# Reading the interface between a minibinder and a KOW domain-containing protein

The target, a eukaryotic KOW domain-containing protein: MSSSLSKDLRAQYRVRAMPIRKDDEVTVVRGAFKGREGKVLTVYRKKYVIHVDKVTRDKASGQTVQVGIHPSNCVISKLYLDKDRKAILARKDRGEKPEKMNVD

The starting minibinder, 92 residues long: SEENYSPKQRRLMRLMRRMMAQARAQGSGEAVYRRNRDRLLRLYRRLSKKEQAEIIDVILDMQPALEADDDDEGEAEAYRVLMLMLDDFLAQ

Backbone model:
């Protein structure tokens, strides 16, 4: 369950897409919520849907509800980084890699 | 209840329910959606803006229950159909 990286992130990491996760920041690029940016609150991997903190709709009652969106409609604009994410990025890097064992 | 919806809304809601049931049974929500999309959107476009907003609210009300049913593959396909409807309706 992956989303494309933003143009800036693709240039920076030389990676086109990453598995989406909680706390990534995304921009919606298709559909009715196009243009909204927000942080991923929940990933429903079996349902192939995410909730984003600024992707909401107000009902006629005045109640604000989260609206599920498909990850294919999103681009990751900021990556949540931990040790595992950095390793994944390094493995997927399409550019010239640093020397693996430059130990002198 | 059904009495709170217009005849045009009820016709659309019947199609929506049938599509979700088909998705549950057939296991391919995208195929069900593709097959029915043109008719679905024609019915939606005939609604007033107030009627359309009420249909959107129906979809939003169904969302939590479908999200809570985590391991049912049929419900996942029904949920996929529901989200495809929502995206297309909101784009109108």
């Amino acid at each position: 369950m992956s989303s494309s990286l933003s143009k800036d992130l693709r240039a920076q990491y030389r990676v086109r897409a990453m598995p989406i996760r909680k706390d990534d920041e995304v921009t919606v690029v298709r559909g009715a919520f196009k243009g909204r940016e927000g942080k991923v609150l929940t990933v429903y991997r079996k349902k192939y849907v995410i909730h984003v903190d600024k992707v909401t709709r107000d009902k006629a009652s005045g109640q604000t509800v989260q609206v599920g969106i498909h990850p294919s409609n999103c681009v990751i604009s900021k990556l949540y980084l931990d040790k595992d994410r950095k390793a994944i990025l390094a493995r997927k890097d399409r550019g010239e890699k640093p020397e693996k064992m430059n130990v002198d | 209840s059904e009495e709170n919806y217009s005849p045009k809304q009820r016709r659309l809601m019947r199609l929506m329910r049938r599509m979700m049931a088909q998705a549950r049974a057939q296991g391919s929500g995208e195929a069900v959606y593709r097959r029915n999309r043109d008719r679905l959107l024609r019915l939606y476009r005939r609604l007033s803006k107030k009627e359309q907003a009420e249909i959107i609210d129906v979809i939003l009300d169904m969302q939590p229950a479908l999200e809570a049913d985590d391991d049912d593959e049929g419900e996942a396909e029904a949920y996929r159909v529901l989200m495809l409807m929502l995206d297309d309706f909101l784009a109108q």

The site on the target is rich in basic residues, including Lys46, Lys47, Arg57 and Lys59. It also offers nonpolar surface at Ala32, Phe33, Val49 and Val65, and accessible backbone around Gly68. The binder faces it with helix 3, helix 4 and the loop between them.

All structures and outcomes here come from computational prediction of the interface, not from measurement. Each candidate is made from the best design so far, the parent, and compared with it.

## 1. E67P/D69L

If the parent acquires E67P/D69L, which way does binding move?

Prediction: Downward, most likely.

In helix 3, binder Glu67 rests against target Tyr44 and hydrogen-bonds to His51 and, through backbone, to Lys47. Binder Asp69, in the loop, only grazes that lysine. The candidate has no reliable pose to inspect. Proline may distort the helix end while removing a polar partner, but the swaps cannot be separated.

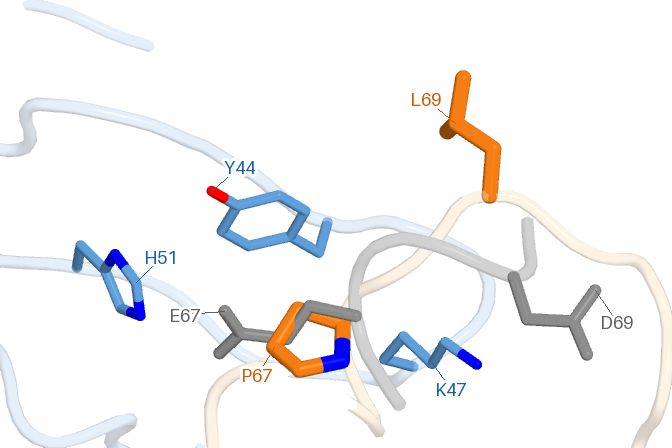
E67P/D69L, with old side chains in gray, new ones in orange, and target Tyr44, Lys47 and His51 in blue. Here and below, any dashes link polar atoms that lie close in one sampled model; the text counts only contacts that most of the models share.

## 2. L86G

What happens to binding when the binder carries L86G?

Prediction: It probably deteriorates sharply.

Binder Leu86 only brushes target Val67, too little contact to explain why the candidate cannot be placed with confidence. Glycine favors helices poorly and leaves a cavity where leucine stood, so the damage may lie within helix 4 itself.

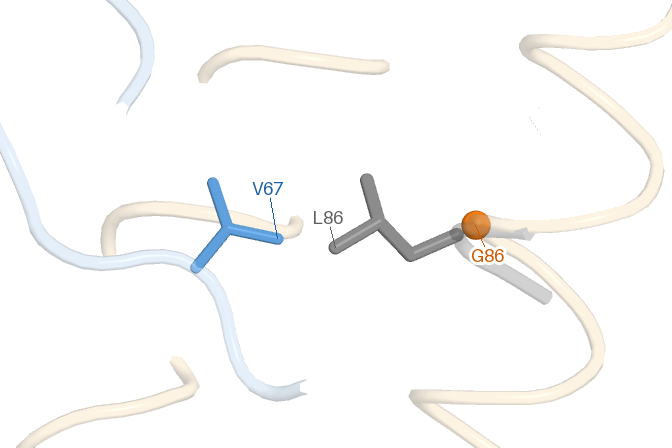
L86G beside target Val67.

## 3. E67Q/Y79E

Would you keep E67Q/Y79E or drop it?

Prediction: Drop it; modelled binding suffers badly.

In the parent, Tyr79 of helix 4 lies against target Lys47 and Val49, while binder Glu67 reaches target Tyr44 and His51. No dependable pose emerges after the swaps. Glutamine can still hydrogen-bond, so trading an aromatic ring for a charge beside valine seems the likelier problem, though it is not tested alone.

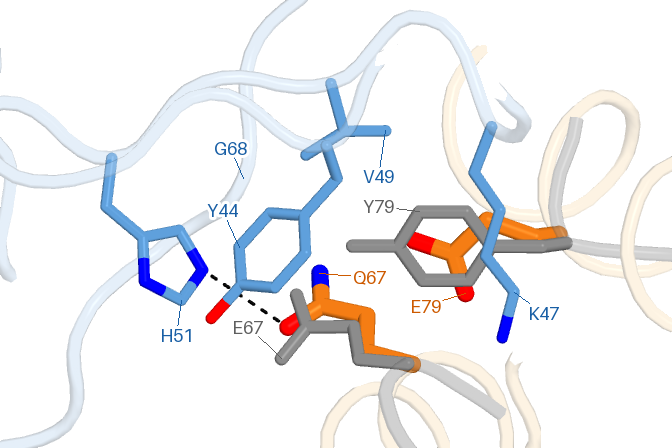
E67Q/Y79E with target Tyr44, Lys47, Val49, His51 and Gly68.

## 4. I56S/Q63D

Suppose the parent takes on I56S/Q63D: where does binding go?

Prediction: Most likely down.

Both swaps are in helix 3. Binder Ile56 leans on target Arg57, a contact serine does not sustain. Binder Gln63 hydrogen-bonds to the target backbone at Gln66 and Gly68, whereas aspartate, shorter and lacking a side-chain donor, merely skims target His51. Binder Glu67 also loses target Tyr44 and His51, and binder Tyr79 loses target Lys47, suggesting a wider loosening.

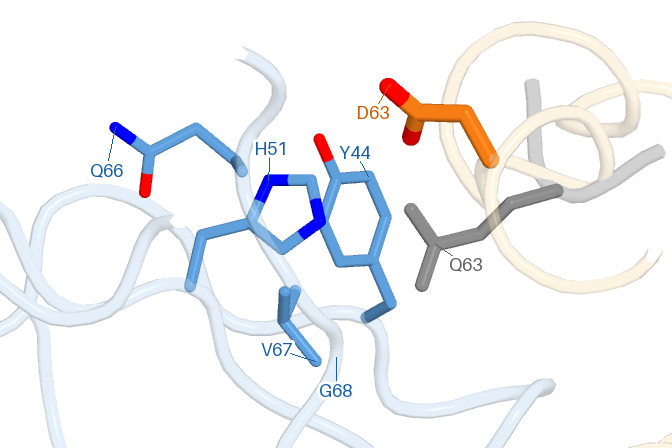
Q63D with target Tyr44, His51, Gln66, Val67 and Gly68.

## 5. A91L

How does binding respond when the binder carries A91L?

Prediction: It probably improves.

Binder Ala91, near the end of helix 4, makes no lasting contact with the target. Leucine reaches Gly31 and Ala32 in a target loop, whose small residues plausibly leave room for a longer nonpolar side chain. A91L is carried forward in the new parent.

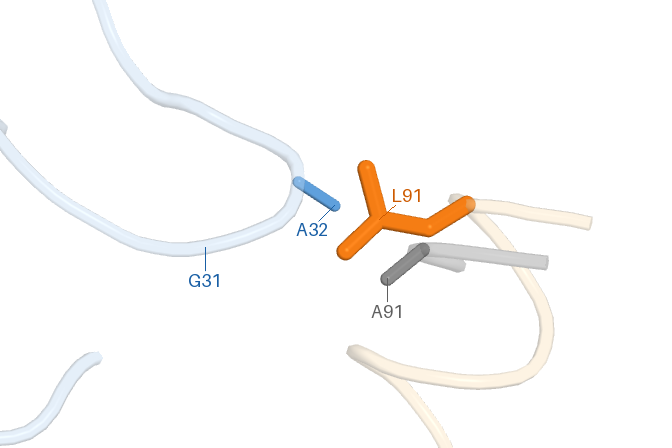
A91L beside target Gly31 and Ala32.

## 6. D69F/E75Y

Is D69F/E75Y one to keep or to drop?

Prediction: Either way; expected binding hardly shifts.

Binder Asp69 has a backbone hydrogen bond to target Lys47 in this parent, and phenylalanine only grazes that residue. In helix 4, binder Glu75 brushes the same lysine, while tyrosine finds no steady partner. Neither ring appears to gain useful surface, and the parent stays.

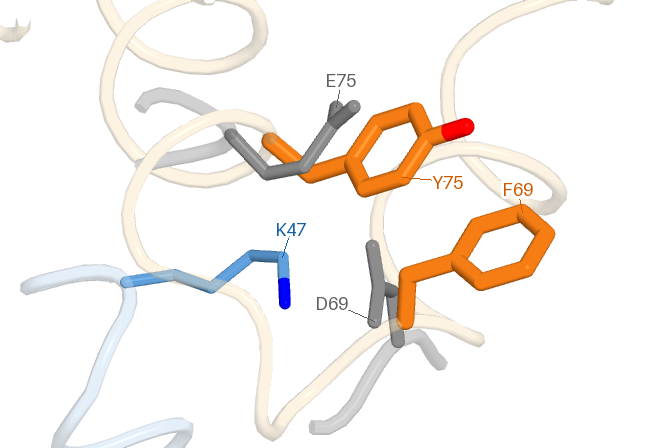
D69F/E75Y near target Lys47.

## 7. D61P/E75Y

Were the parent to acquire D61P/E75Y, which direction would binding take?

Prediction: Steeply downward, most likely.

Binder Asp61 forms a salt bridge with target Lys59. Proline removes the charge and may kink helix 3, and the model settles on no convincing complex. Since E75Y is tolerated in candidate 6, suspicion falls on D61P.

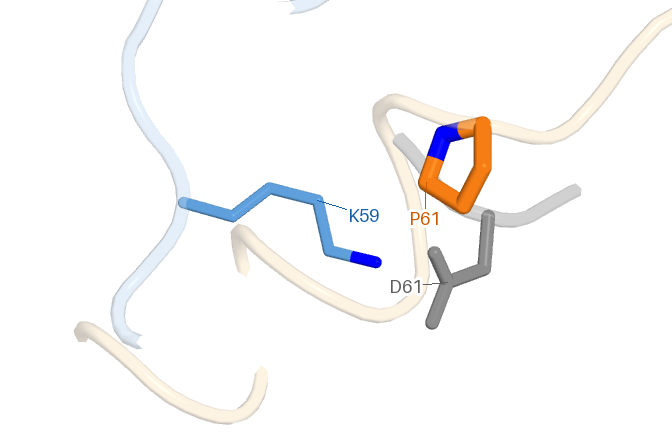
D61P, laid onto the parent's pose, beside target Lys59.

## 8. Q26E

What becomes of binding with Q26E in place?

Prediction: It probably stays level.

Binder position 26 is in helix 1, where neither glutamine nor glutamate holds a target contact. The added negative charge is presumably too distant to benefit from the basic site. The parent is unchanged.

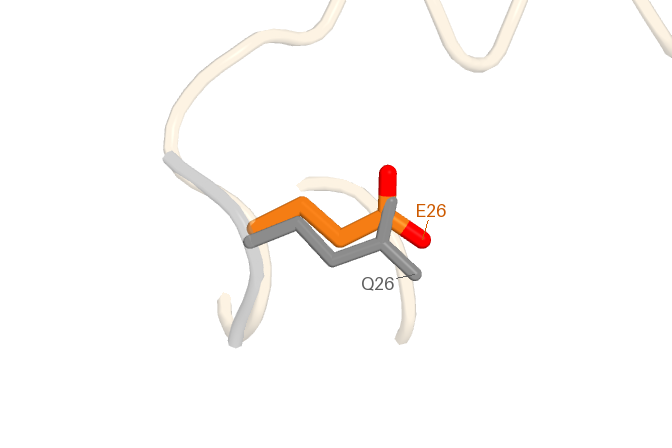
Q26E, with no target residue close enough to draw.

## 9. D61L/D70L

Would you hold on to D61L/D70L or let it go?

Prediction: Let it go; computed binding suffers greatly.

Binder Asp61 pairs with target Lys59, and the binder's loop residue Asp70 lightly touches target Lys46. With both made leucine, the pose is uncertain. Leucine suits a helix, so the loss of acids facing lysines is a more natural explanation than a broken helix.

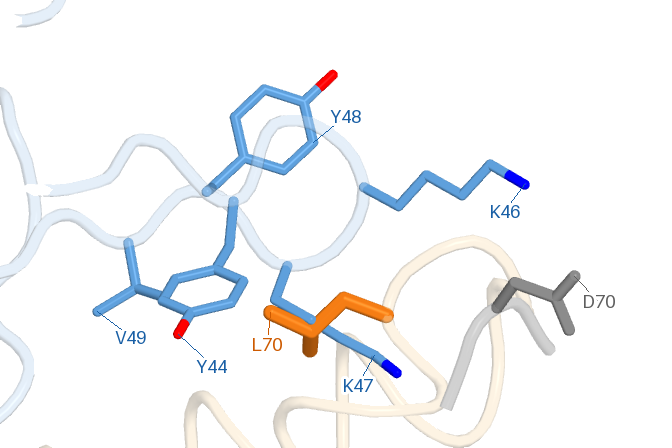
D70L, superimposed on the parent's pose, with target Tyr44, Lys46, Lys47, Tyr48 and Val49.

## 10. D38R/M83Q

Imagine the parent with D38R/M83Q: which way does binding move?

Prediction: Strongly upward, most likely.

Binder position 38, in helix 2, has no steady target contact before or after. In helix 4, Met83 sits against target Gly68, whereas glutamine lightly touches target Tyr48, Val49, Gly68, Ile69 and His70. An amide may suit the exposed backbone here better than methionine does, although neither swap is tested alone.

The surroundings shift too. Binder Asp72 gains target Lys46, and binder Tyr79 trades target Lys47 for Gly68. Binder Gln63 and Leu91 give up packing against target Val67 and Gly31, respectively. Both swaps join A91L in the parent.

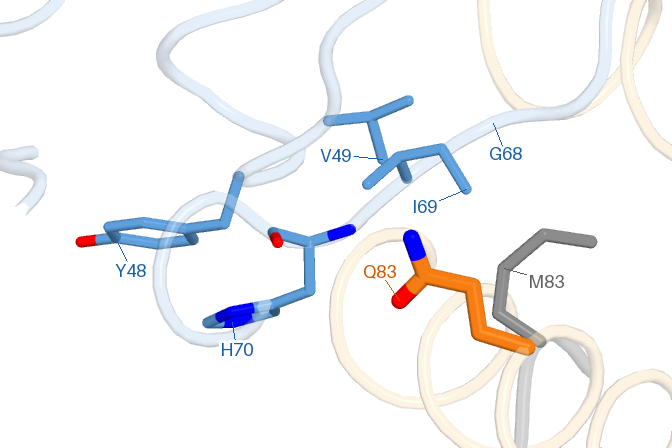
M83Q among target Tyr48, Val49, Gly68, Ile69 and His70.

## 11. R80M/Q83M

What happens to binding when the binder carries R80M/Q83M?

Prediction: It probably deteriorates.

Arg80 in helix 4 lies against target His70, and methionine fails to keep that contact. Restoring binder Met83 brings back its packing on target Gly68, while binder Tyr79 loses its own. Either swap could account for the decline.

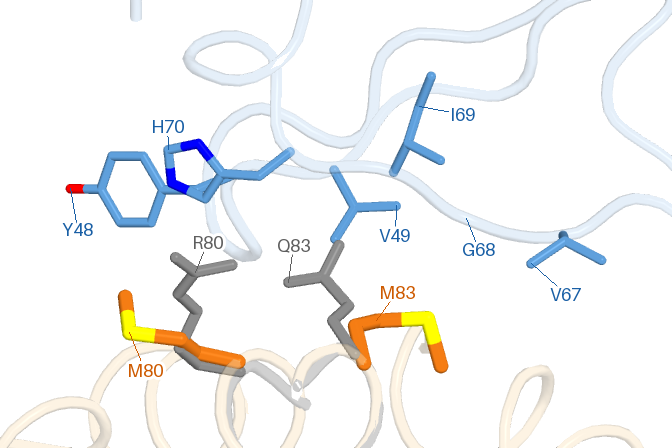
R80M/Q83M with target Tyr48, Val49 and Val67 through His70.

## 12. D61Y/L91F

Should D61Y/L91F be kept or dropped?

Prediction: Dropped; binding is expected to suffer severely.

Tyrosine cannot reproduce the salt bridge from binder Asp61 to target Lys59, and phenylalanine adds bulk where binder Leu91 meets target Ala32. No trustworthy pose results. This fits the earlier candidates lacking Asp61, though crowding at position 91 may contribute.

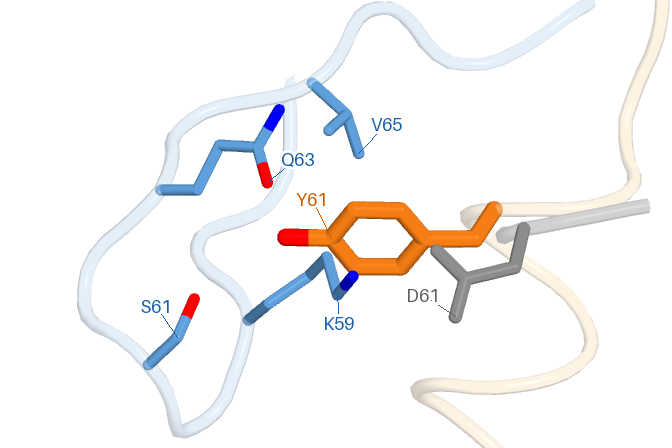
D61Y, overlaid on the parent's pose, with the target's Lys59, Ser61, Gln63 and Val65.

## 13. Y79W/D87Q

If Y79W/D87Q enters the parent, where does binding head?

Prediction: Far downward, most likely.

In helix 4, Tyr79 contacts target Val49 and Gly68; tryptophan keeps Val49 but exchanges Gly68 for Lys47. Binder Asp87 rests on target Gly31 and hydrogen-bonds to the backbone of Ala32, whereas glutamine only brushes target His70 and Asn73. Binder Asp72, Glu75 and Arg80 also lose contacts. The larger ring, the lost hydrogen bond or both may unseat the helix.

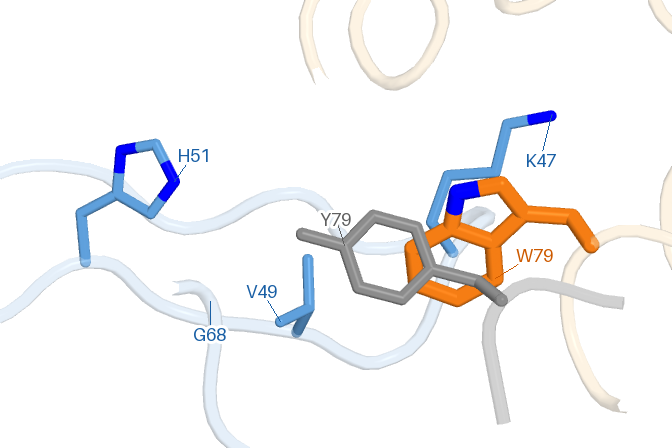
Y79W with target Lys47, Val49, His51 and Gly68.

## 14. L90I/L91W

How does binding fare with L90I/L91W?

Prediction: It probably deteriorates a great deal.

At binder position 90, isoleucine touches the same target residues as leucine: Ala32, Phe33 and Arg57. Next door, tryptophan loses leucine's hold on target Ala32. Farther off, binder Asp72, Glu75 and Tyr79 part from target Lys46, Lys47 and Gly68, respectively. Tryptophan may be too large, or the differently branched isoleucine may shift helix 4.

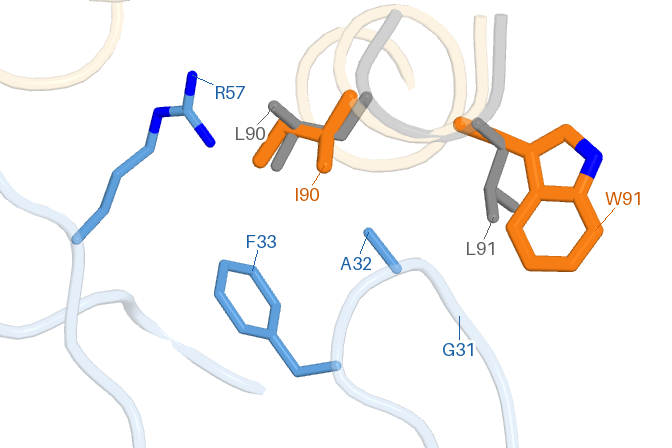
L90I/L91W with target Gly31, Ala32, Phe33 and Arg57.

## 15. E67M

Would you keep E67M or drop it?

Prediction: Drop it; modelled binding suffers.

Methionine keeps binder Glu67's contact with target Tyr44 and adds Lys47 and Val49, but gives up the hydrogen bond to His51. Binder Gln63 also loses its hydrogen bonds to the target backbone, and binder Asp72 leaves target Lys46. Extra nonpolar contact apparently does not repay these losses.

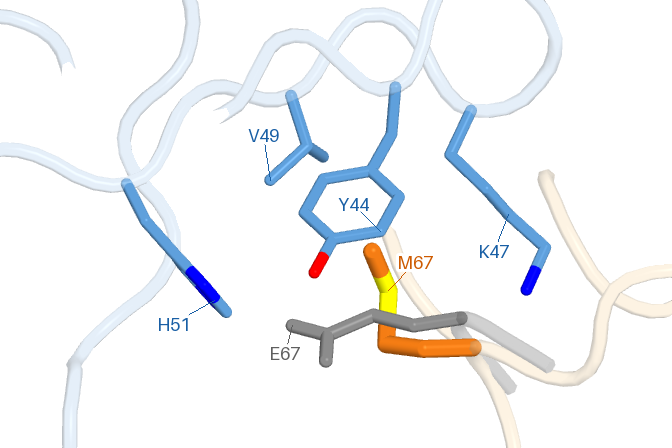
E67M with target Tyr44, Lys47, Val49 and His51.

## 16. D61R/D87E

Give the parent D61R/D87E, and which way does binding go?

Prediction: Sharply downward, most likely.

Arginine puts a positive charge opposite target Lys59, where binder Asp61 makes its salt bridge. Glutamate preserves the charge of binder Asp87 but may overshoot the backbone of target Ala32. Without a credible pose, repulsion and misfit both remain inferences.

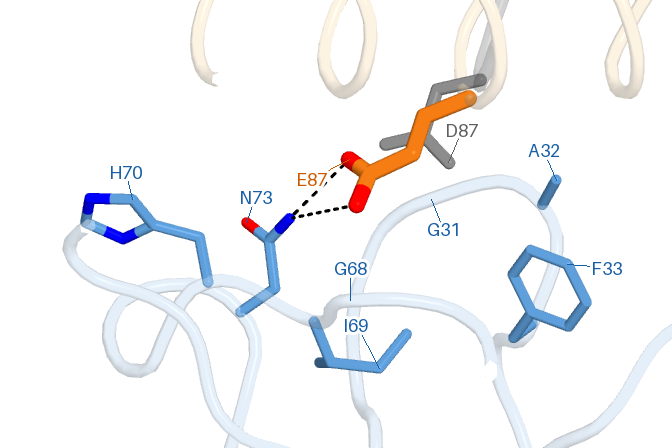
D87E with target residues including Gly31, Ala32, Phe33, His70 and Asn73.

## 17. Q83H

What does Q83H do to binding of the target?

Prediction: Binding probably deteriorates markedly.

Histidine replaces the light, scattered contacts of binder Gln83 with packing and a backbone hydrogen bond at target Gly68. Binder Asp71 even gains a salt bridge to target Lys46. Yet binder Asp72, Glu75 and Tyr79 lose target Lys46, Lys47 and Gly68, respectively. The contacts do not readily explain so large a fall; perhaps the rigid ring fits only by displacing its neighbors.

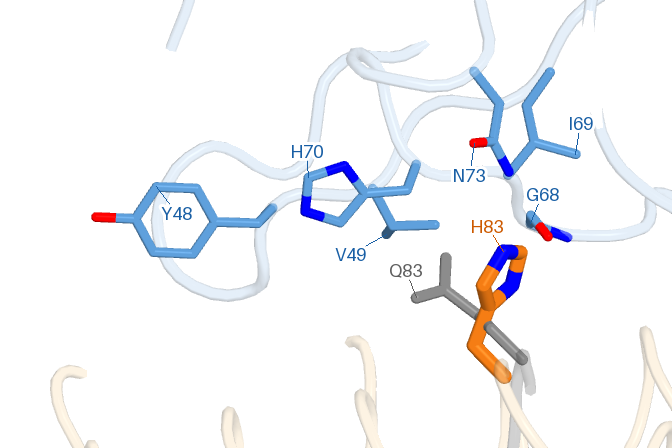
Q83H among target Tyr48, Val49, Gly68, Ile69, His70 and Asn73.

## 18. E75G

Do you keep E75G or set it aside?

Prediction: Keep it; computed binding improves.

Binder Glu75, early in helix 4, lies against target Lys47, which glycine scarcely reaches. Meanwhile, contact with target Lys46 passes from binder Asp72 to Asp70. These contacts offer no clear reason for the gain, though glycine may let the adjoining loop settle more comfortably. E75G is carried into the parent.

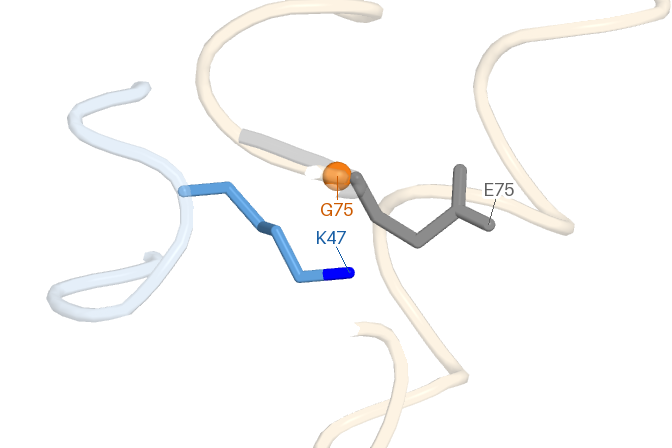
E75G beside target Lys47.

## 19. I56W/Q63Y

If the parent acquires I56W/Q63Y, which direction does binding move?

Prediction: A long way down, most likely.

Tryptophan keeps binder Ile56's contact with target Arg57. Tyrosine lies on target Val67 but forfeits binder Gln63's hydrogen bonds to the backbone of target Gln66 and Gly68. Binder Leu60 and Asp72 gain contacts, including a salt bridge from Asp72 to target Lys47, while binder Asp70, Arg80 and Leu91 lose theirs. As in candidate 4, losing the amide may be costly, but position 56 changes both times.

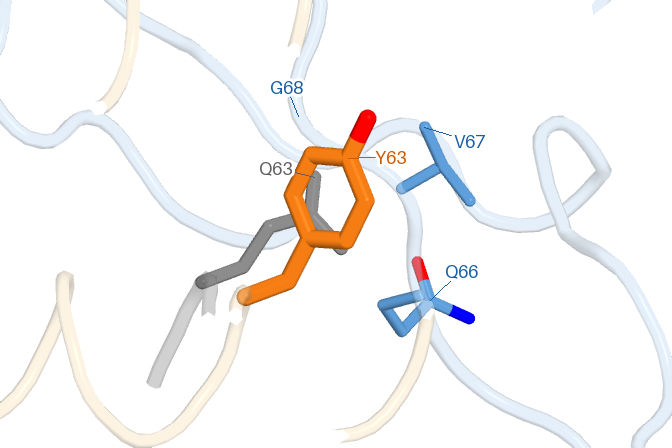
Q63Y with target Gln66, Val67 and Gly68.

## What this target wants

The best design overall is candidate 18, which carries D38R/E75G/M83Q/A91L. It is predicted to bind far better than the start, and its interface is modelled with confidence.

Its sequence: SEENYSPKQRRLMRLMRRMMAQARAQGSGEAVYRRNRRRLLRLYRRLSKKEQAEIIDVILDMQPALEADDDDEGGAEAYRVLQLMLDDFLLQ

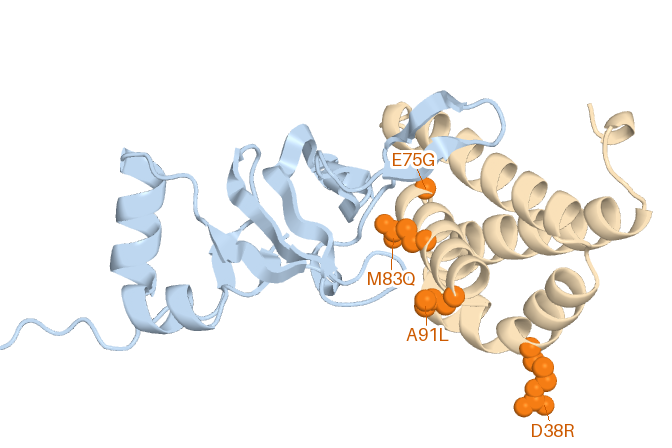
The final complex, with the target in pale blue, the binder in pale orange and side chains that differ from the start as orange spheres.

Along binder helix 3, the predictions favor polar side chains with specific partners: an acid at position 61 for target Lys59, glutamine at 63 for the backbone of target Gln66 and Gly68, and glutamate at 67 for target Tyr44 and His51. Beside them, binder Ile56 and Leu60 supply aliphatic packing against target Arg57, and the acidic loop that follows faces target Lys46 and Lys47.

Along helix 4, they favor Tyr79 against target Val49 and Gly68, Arg80 against target His70, and a flexible amide at Gln83, which in the final model hydrogen-bonds to the backbone of target Gly68. Binder Asp87, Leu90 and Leu91 meet the target loop from Gly31 to Phe33 with a short acid and medium-sized nonpolar side chains. Glycine is favored over glutamate at binder position 75, yet is heavily penalized in place of Leu86.

The predictions argue against removing the acid at binder position 61, trading hydrogen bonds for nonpolar contact, placing proline in helix 3, or putting bulkier rings at positions 63, 79, 83 and 91. The evidence is most direct at positions 67, 75, 83, 86 and 91, where single swaps are tested; elsewhere it rests on paired swaps or modelled contacts alone.